Target, a putative glyoxalase family protein: MIQGIDHIQLAMPRGEEPRARAFYGGLLGLREVPKPPELAKRGGLWFELADGRALHLGVEEPFLPAKKAHPGFRATELEALGARLHGADCVVTWDSSVPGVRRFHSADPFGNRLEFQEQTAGR

Starting nanobody (VHH): QLQLVESGGGLVQAGGSLRLSCTASGSAGVMGWFRQGPGKEREFVAVIFWRNGSTYYVDSVKGRFTISRDNAKNTLYLQMNSLKSEDTAVYYCAALVSLYDPDYDYWGKGTRVTVSS

The site combined a target helix running through Pro18, Arg19, Arg21 and Gly25 to Leu27 with the nearby stretches Gly87 to Val91 and Ala107 to Pro109. Numbering is sequential along each chain and follows no antibody scheme. All structures and effects described here were computed, and none was confirmed by experiment.

In the starting design, the first baseline, the binder's framework residues Phe34 and Phe44 rested on target Pro18 and Arg21. In and beside CDR2, Phe49 and Tyr56 covered target Gly25 to Leu27, while Arg51 reached target Gly87 and Asp89. CDR3 held target Arg19 through the backbone of Ser98 and Leu99 and a salt bridge from Asp105, and laid Tyr100 against target Cys90, Val91 and Ala107 to Pro109.

Round 1 tried L99Y, which was predicted to destabilize the complex. Binder Leu99 had hydrogen-bonded to target Arg19 through its backbone. Tyrosine could in principle keep that bond while adding a ring and a hydroxyl, but the variant had no reliable placement, so the contacts did not explain the loss.

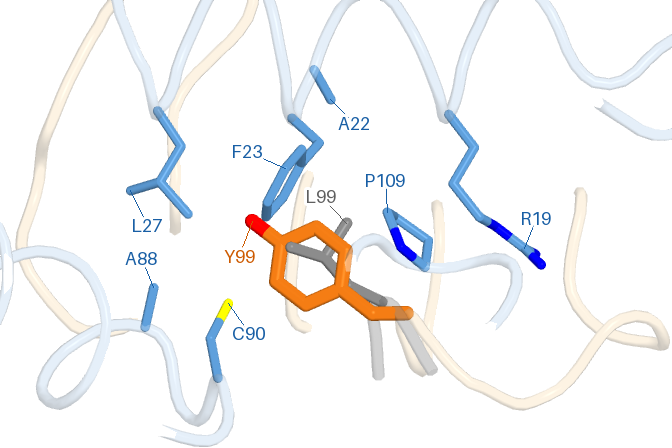
The L99Y edit near target Arg19, Ala22, Phe23 and Pro109, with the old side chain in gray, the new one in orange and target residues in blue. Only one of the repeated predictions is pictured each time, with dashes for its possible hydrogen bonds; a bond that most other predictions lack is treated as absent in the text.

In round 2, L96D was predicted to destabilize the complex. Binder Leu96 had only grazed target Arg19. An aspartate there might seem a natural partner for the arginine, but the modelled pose was too uncertain to show any salt bridge. Leucine stayed.

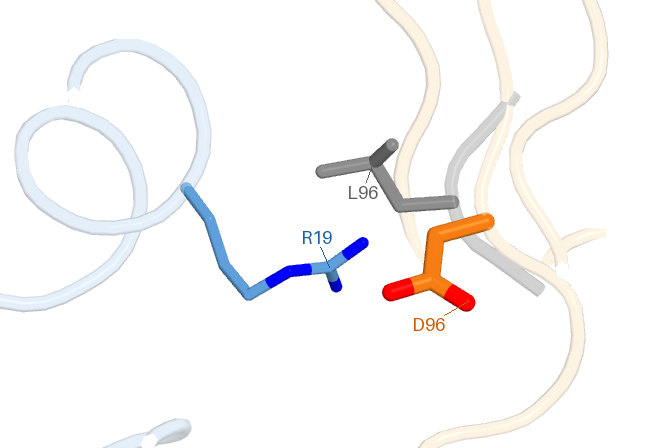
The L96D edit beside target Arg19, with the variant laid onto the earlier design's pose.

Round 3 made L99R, and the predicted effect was destabilizing. It was unclear where the new side chain sat or whether the backbone bond to target Arg19 survived. A positive charge could plausibly be unwelcome so close to that arginine, though this was only an inference.

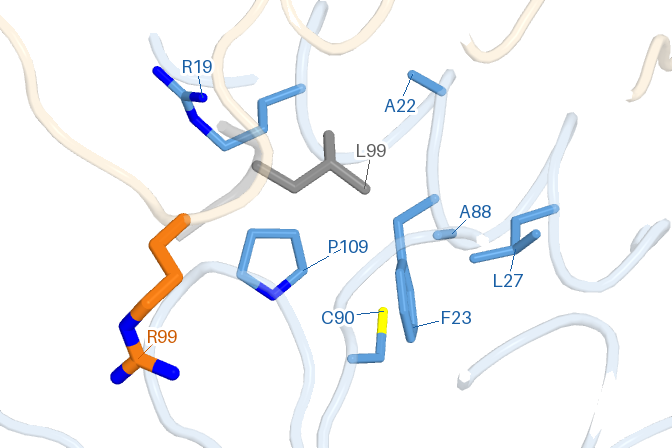
The L99R edit with target Arg19, Ala22, Phe23 and Cys90.

Y100V, in round 4, was predicted to destabilize the complex. Binder Tyr100 had lain across target Cys90, Val91 and Ala107 to Pro109, with hydrogen bonds to the backbone of Val91 and Ala107. The variant could not be positioned with confidence, but a short, branched valine probably could not span that surface.

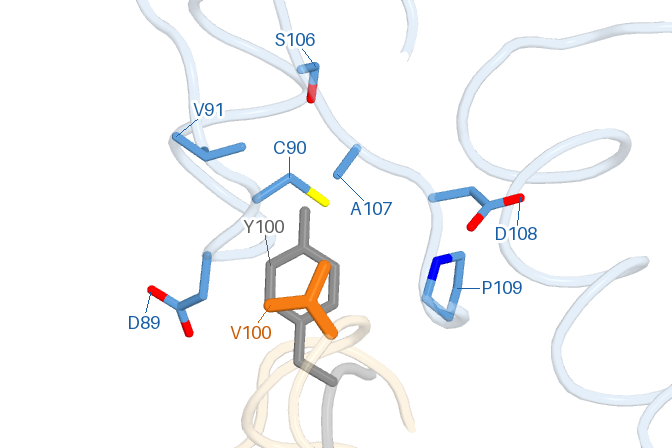
The Y100V edit with target Cys90, Val91, Ala107, Asp108 and Pro109.

Round 5 tested Y56S, which left the predicted stability about the same. The ring of binder Tyr56 had covered target Gly25 and Gly26, where the lack of side chains allows a close approach to the helix. Removing the ring carried no clear cost at this stage, although the serine's contacts remained uncertain. The baseline kept tyrosine.

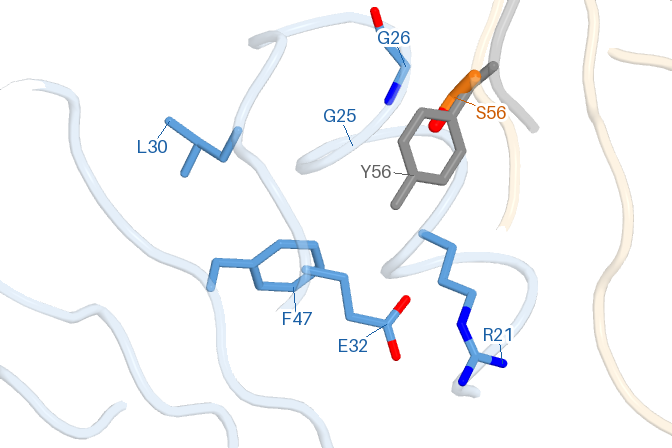
The Y56S edit near target Arg21, Gly25, Gly26 and Glu32.

With Y56N in round 6, the complex was predicted to be neither more nor less stable. Asparagine, like serine, put a smaller polar group in place of the ring over the target glycines, and it too gave no dependable pose. The edit was not carried forward.

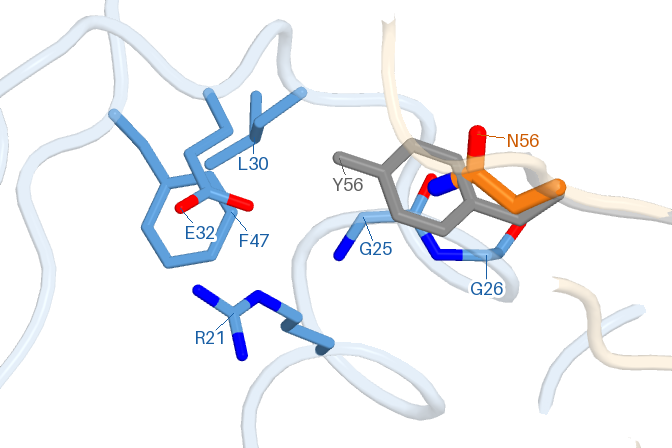
The Y56N edit near target Gly25, Gly26 and Glu32, with the variant superimposed on the earlier design's pose.

Round 7 combined F49Y/Y100F, a pair predicted to destabilize the complex. It added a hydroxyl to binder Phe49, which had sat against target Gly26 and Leu27, and removed one from binder Tyr100, which had hydrogen-bonded to the target backbone. Either change could have been costly. With both made together and the resulting pose unresolved, neither could be singled out.

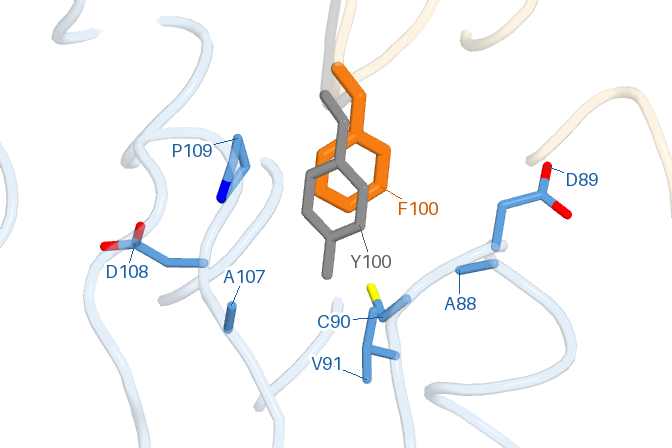
The Y100F edit among target Cys90, Val91, Ala107 and Pro109.

Round 8 made R51K, which was predicted to stabilize the complex and became the baseline. Binder Arg51 had touched target Gly87, hydrogen-bonded to its backbone and formed a salt bridge with target Asp89. Lysine kept only the salt bridge. Elsewhere, binder Asn52 and Tyr56 gained hydrogen bonds to the backbone of target Arg84 and Glu32, respectively. Binder Tyr100 lost its packing against target Ala107, and binder Asp105 came near the like charge of target Glu16. The slimmer lysine may have let CDR2 settle differently while preserving the charge pair.

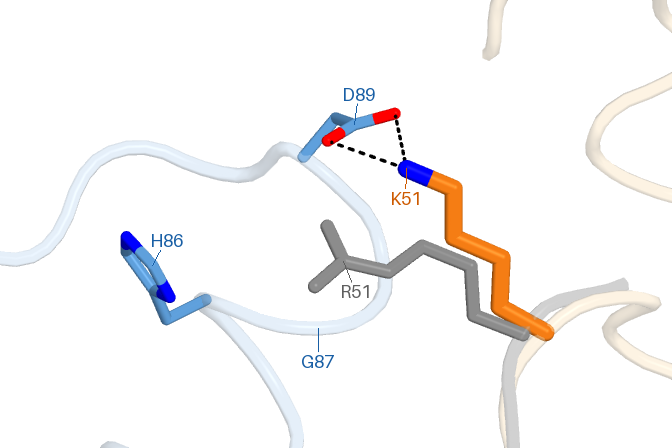
The R51K edit beside target His86, Gly87 and Asp89.

In round 9, the CDR1 edit G29S was predicted to stabilize the complex, and it was kept. Neither glycine nor serine made a persistent target contact in this comparison, and binder Tyr100 lost its hydrogen bond to the backbone of target Val91. The contacts therefore did not explain the gain. Serine allows fewer backbone conformations than glycine, so a steadier loop was one possibility.

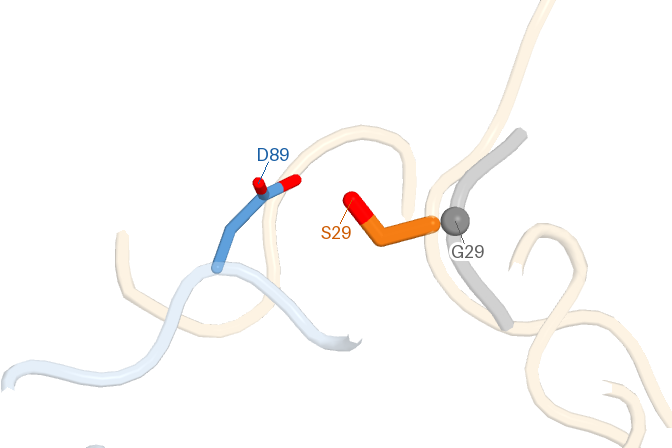
The G29S edit with target Asp89.

Round 10 introduced T55R/D101R, and together they were predicted to destabilize the complex. Binder Thr55 had brushed target Gly26, whereas Arg55 found no lasting partner. Binder position 101 stayed at the fringe of target Arg19, but its charge turned from negative to positive. Repulsion there was a reasonable guess, though the two edits were never separated.

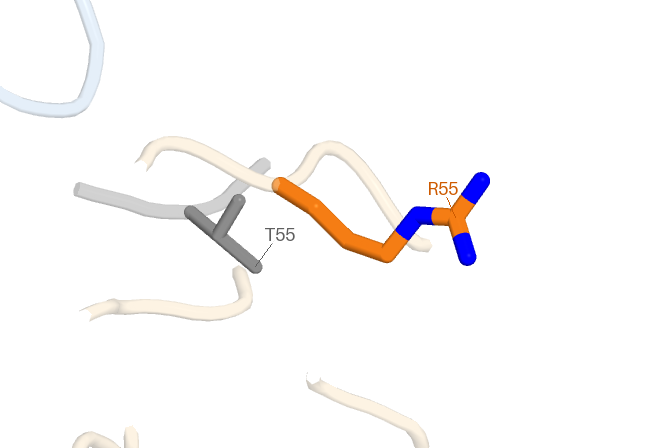
The T55R edit, with no target residue close enough to be drawn.

F49N, in round 11, was predicted to destabilize the complex severely. In the baseline, binder Phe49 nestled against target Ala22, Gly26, Leu27 and Ala88, bridging two helices. Asparagine traded that packing for a hydrogen bond to the backbone of target Gly87. A small polar amide was apparently a poor substitute for a ring on this largely nonpolar patch.

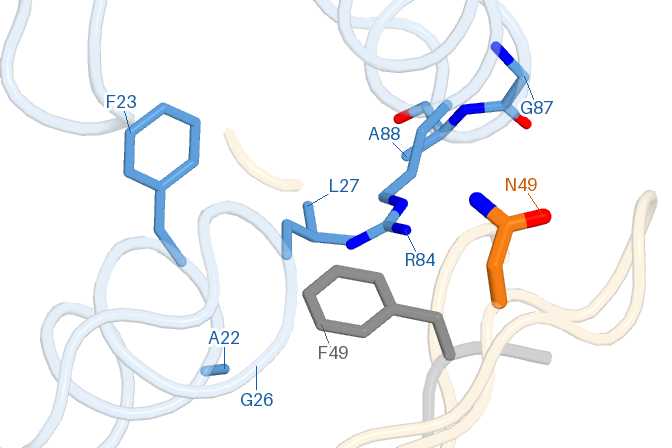
The F49N edit among target Ala22, Gly26, Leu27, Gly87 and Ala88.

Round 12 repeated Y100V on the baseline that now carried G29S/R51K, and the predicted destabilization was large. Binder Tyr100 had been packed against target Cys90, Asp108 and Pro109 and hydrogen-bonded to the backbone of target Ala107. The valine variant again lacked a trustworthy pose. Losses in both backgrounds suggested that the tyrosine's reach, and perhaps its hydrogen bonding, helped anchor CDR3.

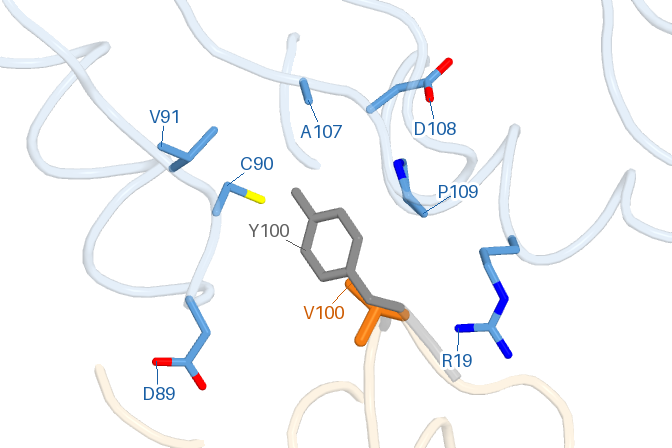
The Y100V edit near target Arg19, Cys90, Ala107, Asp108 and Pro109.

Round 13 tried N52V, which was predicted to stabilize the complex and joined the baseline. By then, binder Asn52 made only glancing contact with target Leu27, Arg84, Gly87 and Ala88. Valine sat directly against Gly87. A compact nonpolar side chain probably suited this helix end better than an amide that had no steady hydrogen bond to offset the water it shed.

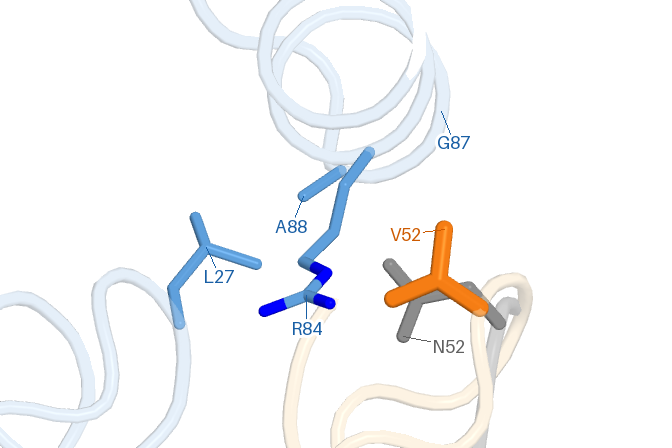
The N52V edit with target Leu27, Arg84, Gly87 and Ala88.

In round 14, L99W was predicted to destabilize the complex. Binder Leu99 had touched target Pro109 and made its backbone bond to target Arg19. Tryptophan kept both, extended to target Ala22, Phe23, Leu27 and Cys90, and hydrogen-bonded to the backbone of target Ala88. Binder Ser29 and Tyr100 also gained packing, against target Asp89 and Val91. However, binder Val47 lost target Ala22, binder Phe49 lost target Ala88, and binder Tyr56 lost its hydrogen bond to target Glu32. The bulky indole may have filled its own pocket at the price of displacing the neighbouring interface.

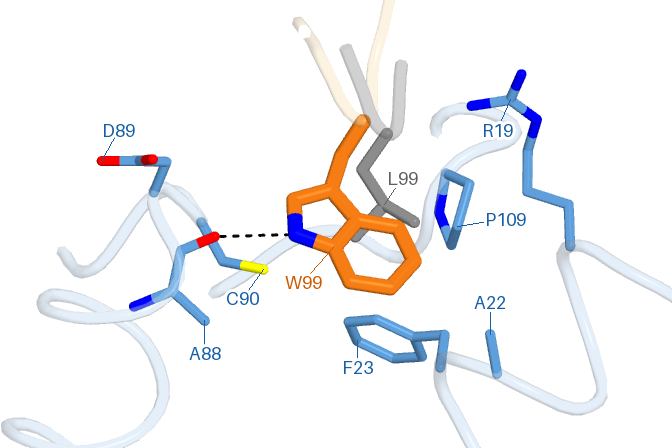
The L99W edit among target Arg19, Ala22, Phe23, Ala88, Cys90 and Pro109.

Round 15 made S54V, and the predicted effect was stabilizing. Binder Ser54 had scarcely reached target Gly26, Leu27 and Arg84, whereas valine packed against them. As at position 52, a small hydrophobic group in CDR2 seemed to turn a loose approach into a snug fit. The edit was carried forward.

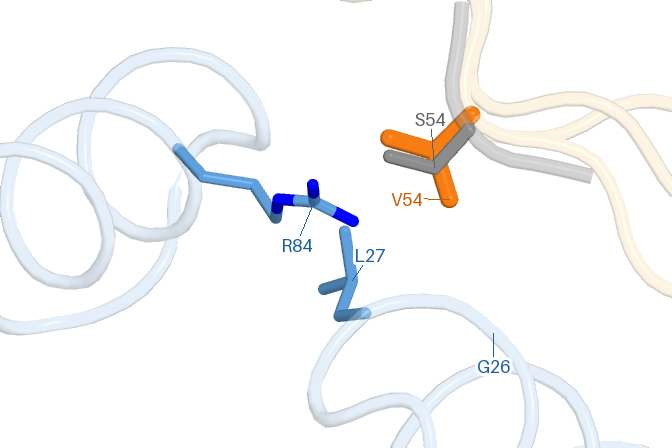
The S54V edit beside target Gly26, Leu27 and Arg84.

S98D/L99F, in round 16, was predicted to stabilize the complex and became the baseline. Both binder positions kept their backbone hydrogen bonds to target Arg19. Phe99 retained the leucine's contact with target Pro109 and added packing against target Arg19, Ala22, Phe23 and Cys90. Binder Pro102 also closed onto Arg19, while binder Ser29 lost a hydrogen bond it had by then formed with target Asp89.

Phenylalanine may have filled the pocket without the bulk of tryptophan, the hydroxyl of tyrosine or the charge of arginine, although the last two were tried only on the starting design. Asp98 brought a negative charge near target Arg19 but showed no salt bridge. Neither edit was tested alone, so the gain belonged to the pair.

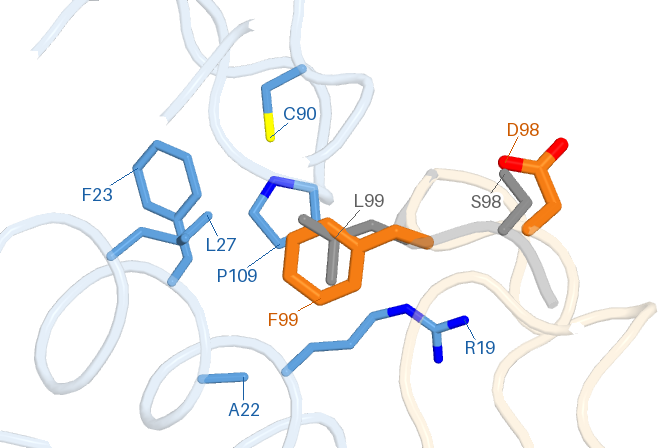
The S98D/L99F edits with target Arg19, Ala22, Phe23, Cys90 and Pro109.

Round 17 tested Y56W, which was predicted to destabilize the complex. Tryptophan covered target Arg21, Gly25 and Gly26 as binder Tyr56 had, but lost the hydrogen bond to target Glu32. Binder Pro102 also slipped off target Arg19, while binder Tyr100 gained packing against target Val91. The missing hydrogen bond may have mattered. That would fit the neutral results for serine and asparagine, which were tried before the baseline had this bond.

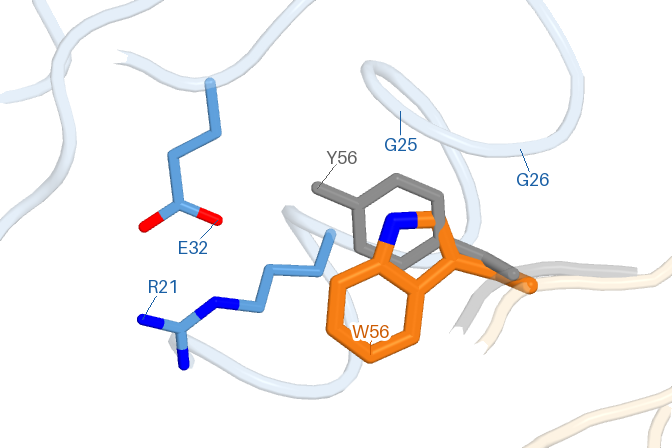
The Y56W edit near target Arg21, Gly25, Gly26 and Glu32.

The best design overall was the baseline from round 16, carrying G29S/R51K/N52V/S54V/S98D/L99F. It was predicted to form a far more stable complex than the starting nanobody, and its interface was modelled with confidence.

Final sequence: QLQLVESGGGLVQAGGSLRLSCTASGSASVMGWFRQGPGKEREFVAVIFWKVGVTYYVDSVKGRFTISRDNAKNTLYLQMNSLKSEDTAVYYCAALVDFYDPDYDYWGKGTRVTVSS

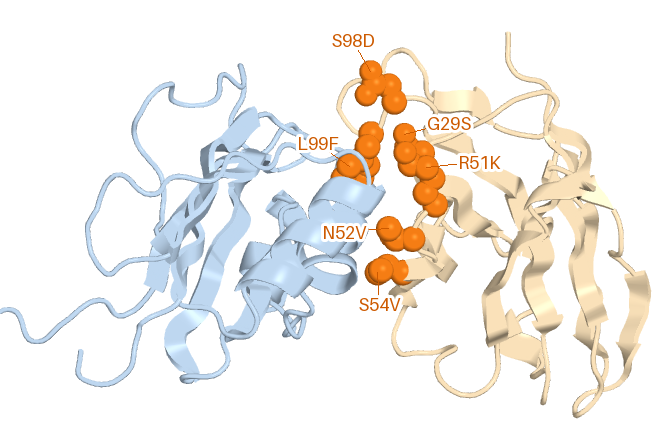
The whole final complex, with the target in pale blue, the binder in pale orange and the side chains that differ from the start as orange spheres.

For this target, the predictions favored a binder built around aromatic side chains. Phe49 lay on target Ala22, Leu27 and Ala88, and Tyr100 spanned target Cys90 and Ala107 to Pro109 while hydrogen-bonding to the backbone of target Val91 and Ala107. Shrinking either gave the largest predicted losses. Phenylalanine at binder position 99, tested together with Asp98, suited the pocket by target Ala22 and Phe23, and the CDR3 backbone and Asp105 held target Arg19.

Around that core, the predictions favored small hydrophobic residues at binder positions 52 and 54, lysine at 51 opposite target Asp89, a tyrosine at 56 able to reach target Glu32, and serine at 29 for reasons that stayed unclear. Binder Phe34 and Phe44 covered target Pro18 and Arg21 but were never varied. The predictions disfavored tryptophan at 56 or 99, tyrosine or arginine at 99, aspartate at 96, and the pairs F49Y/Y100F and T55R/D101R. Added packing tended to help where it left the neighbouring contacts largely in place.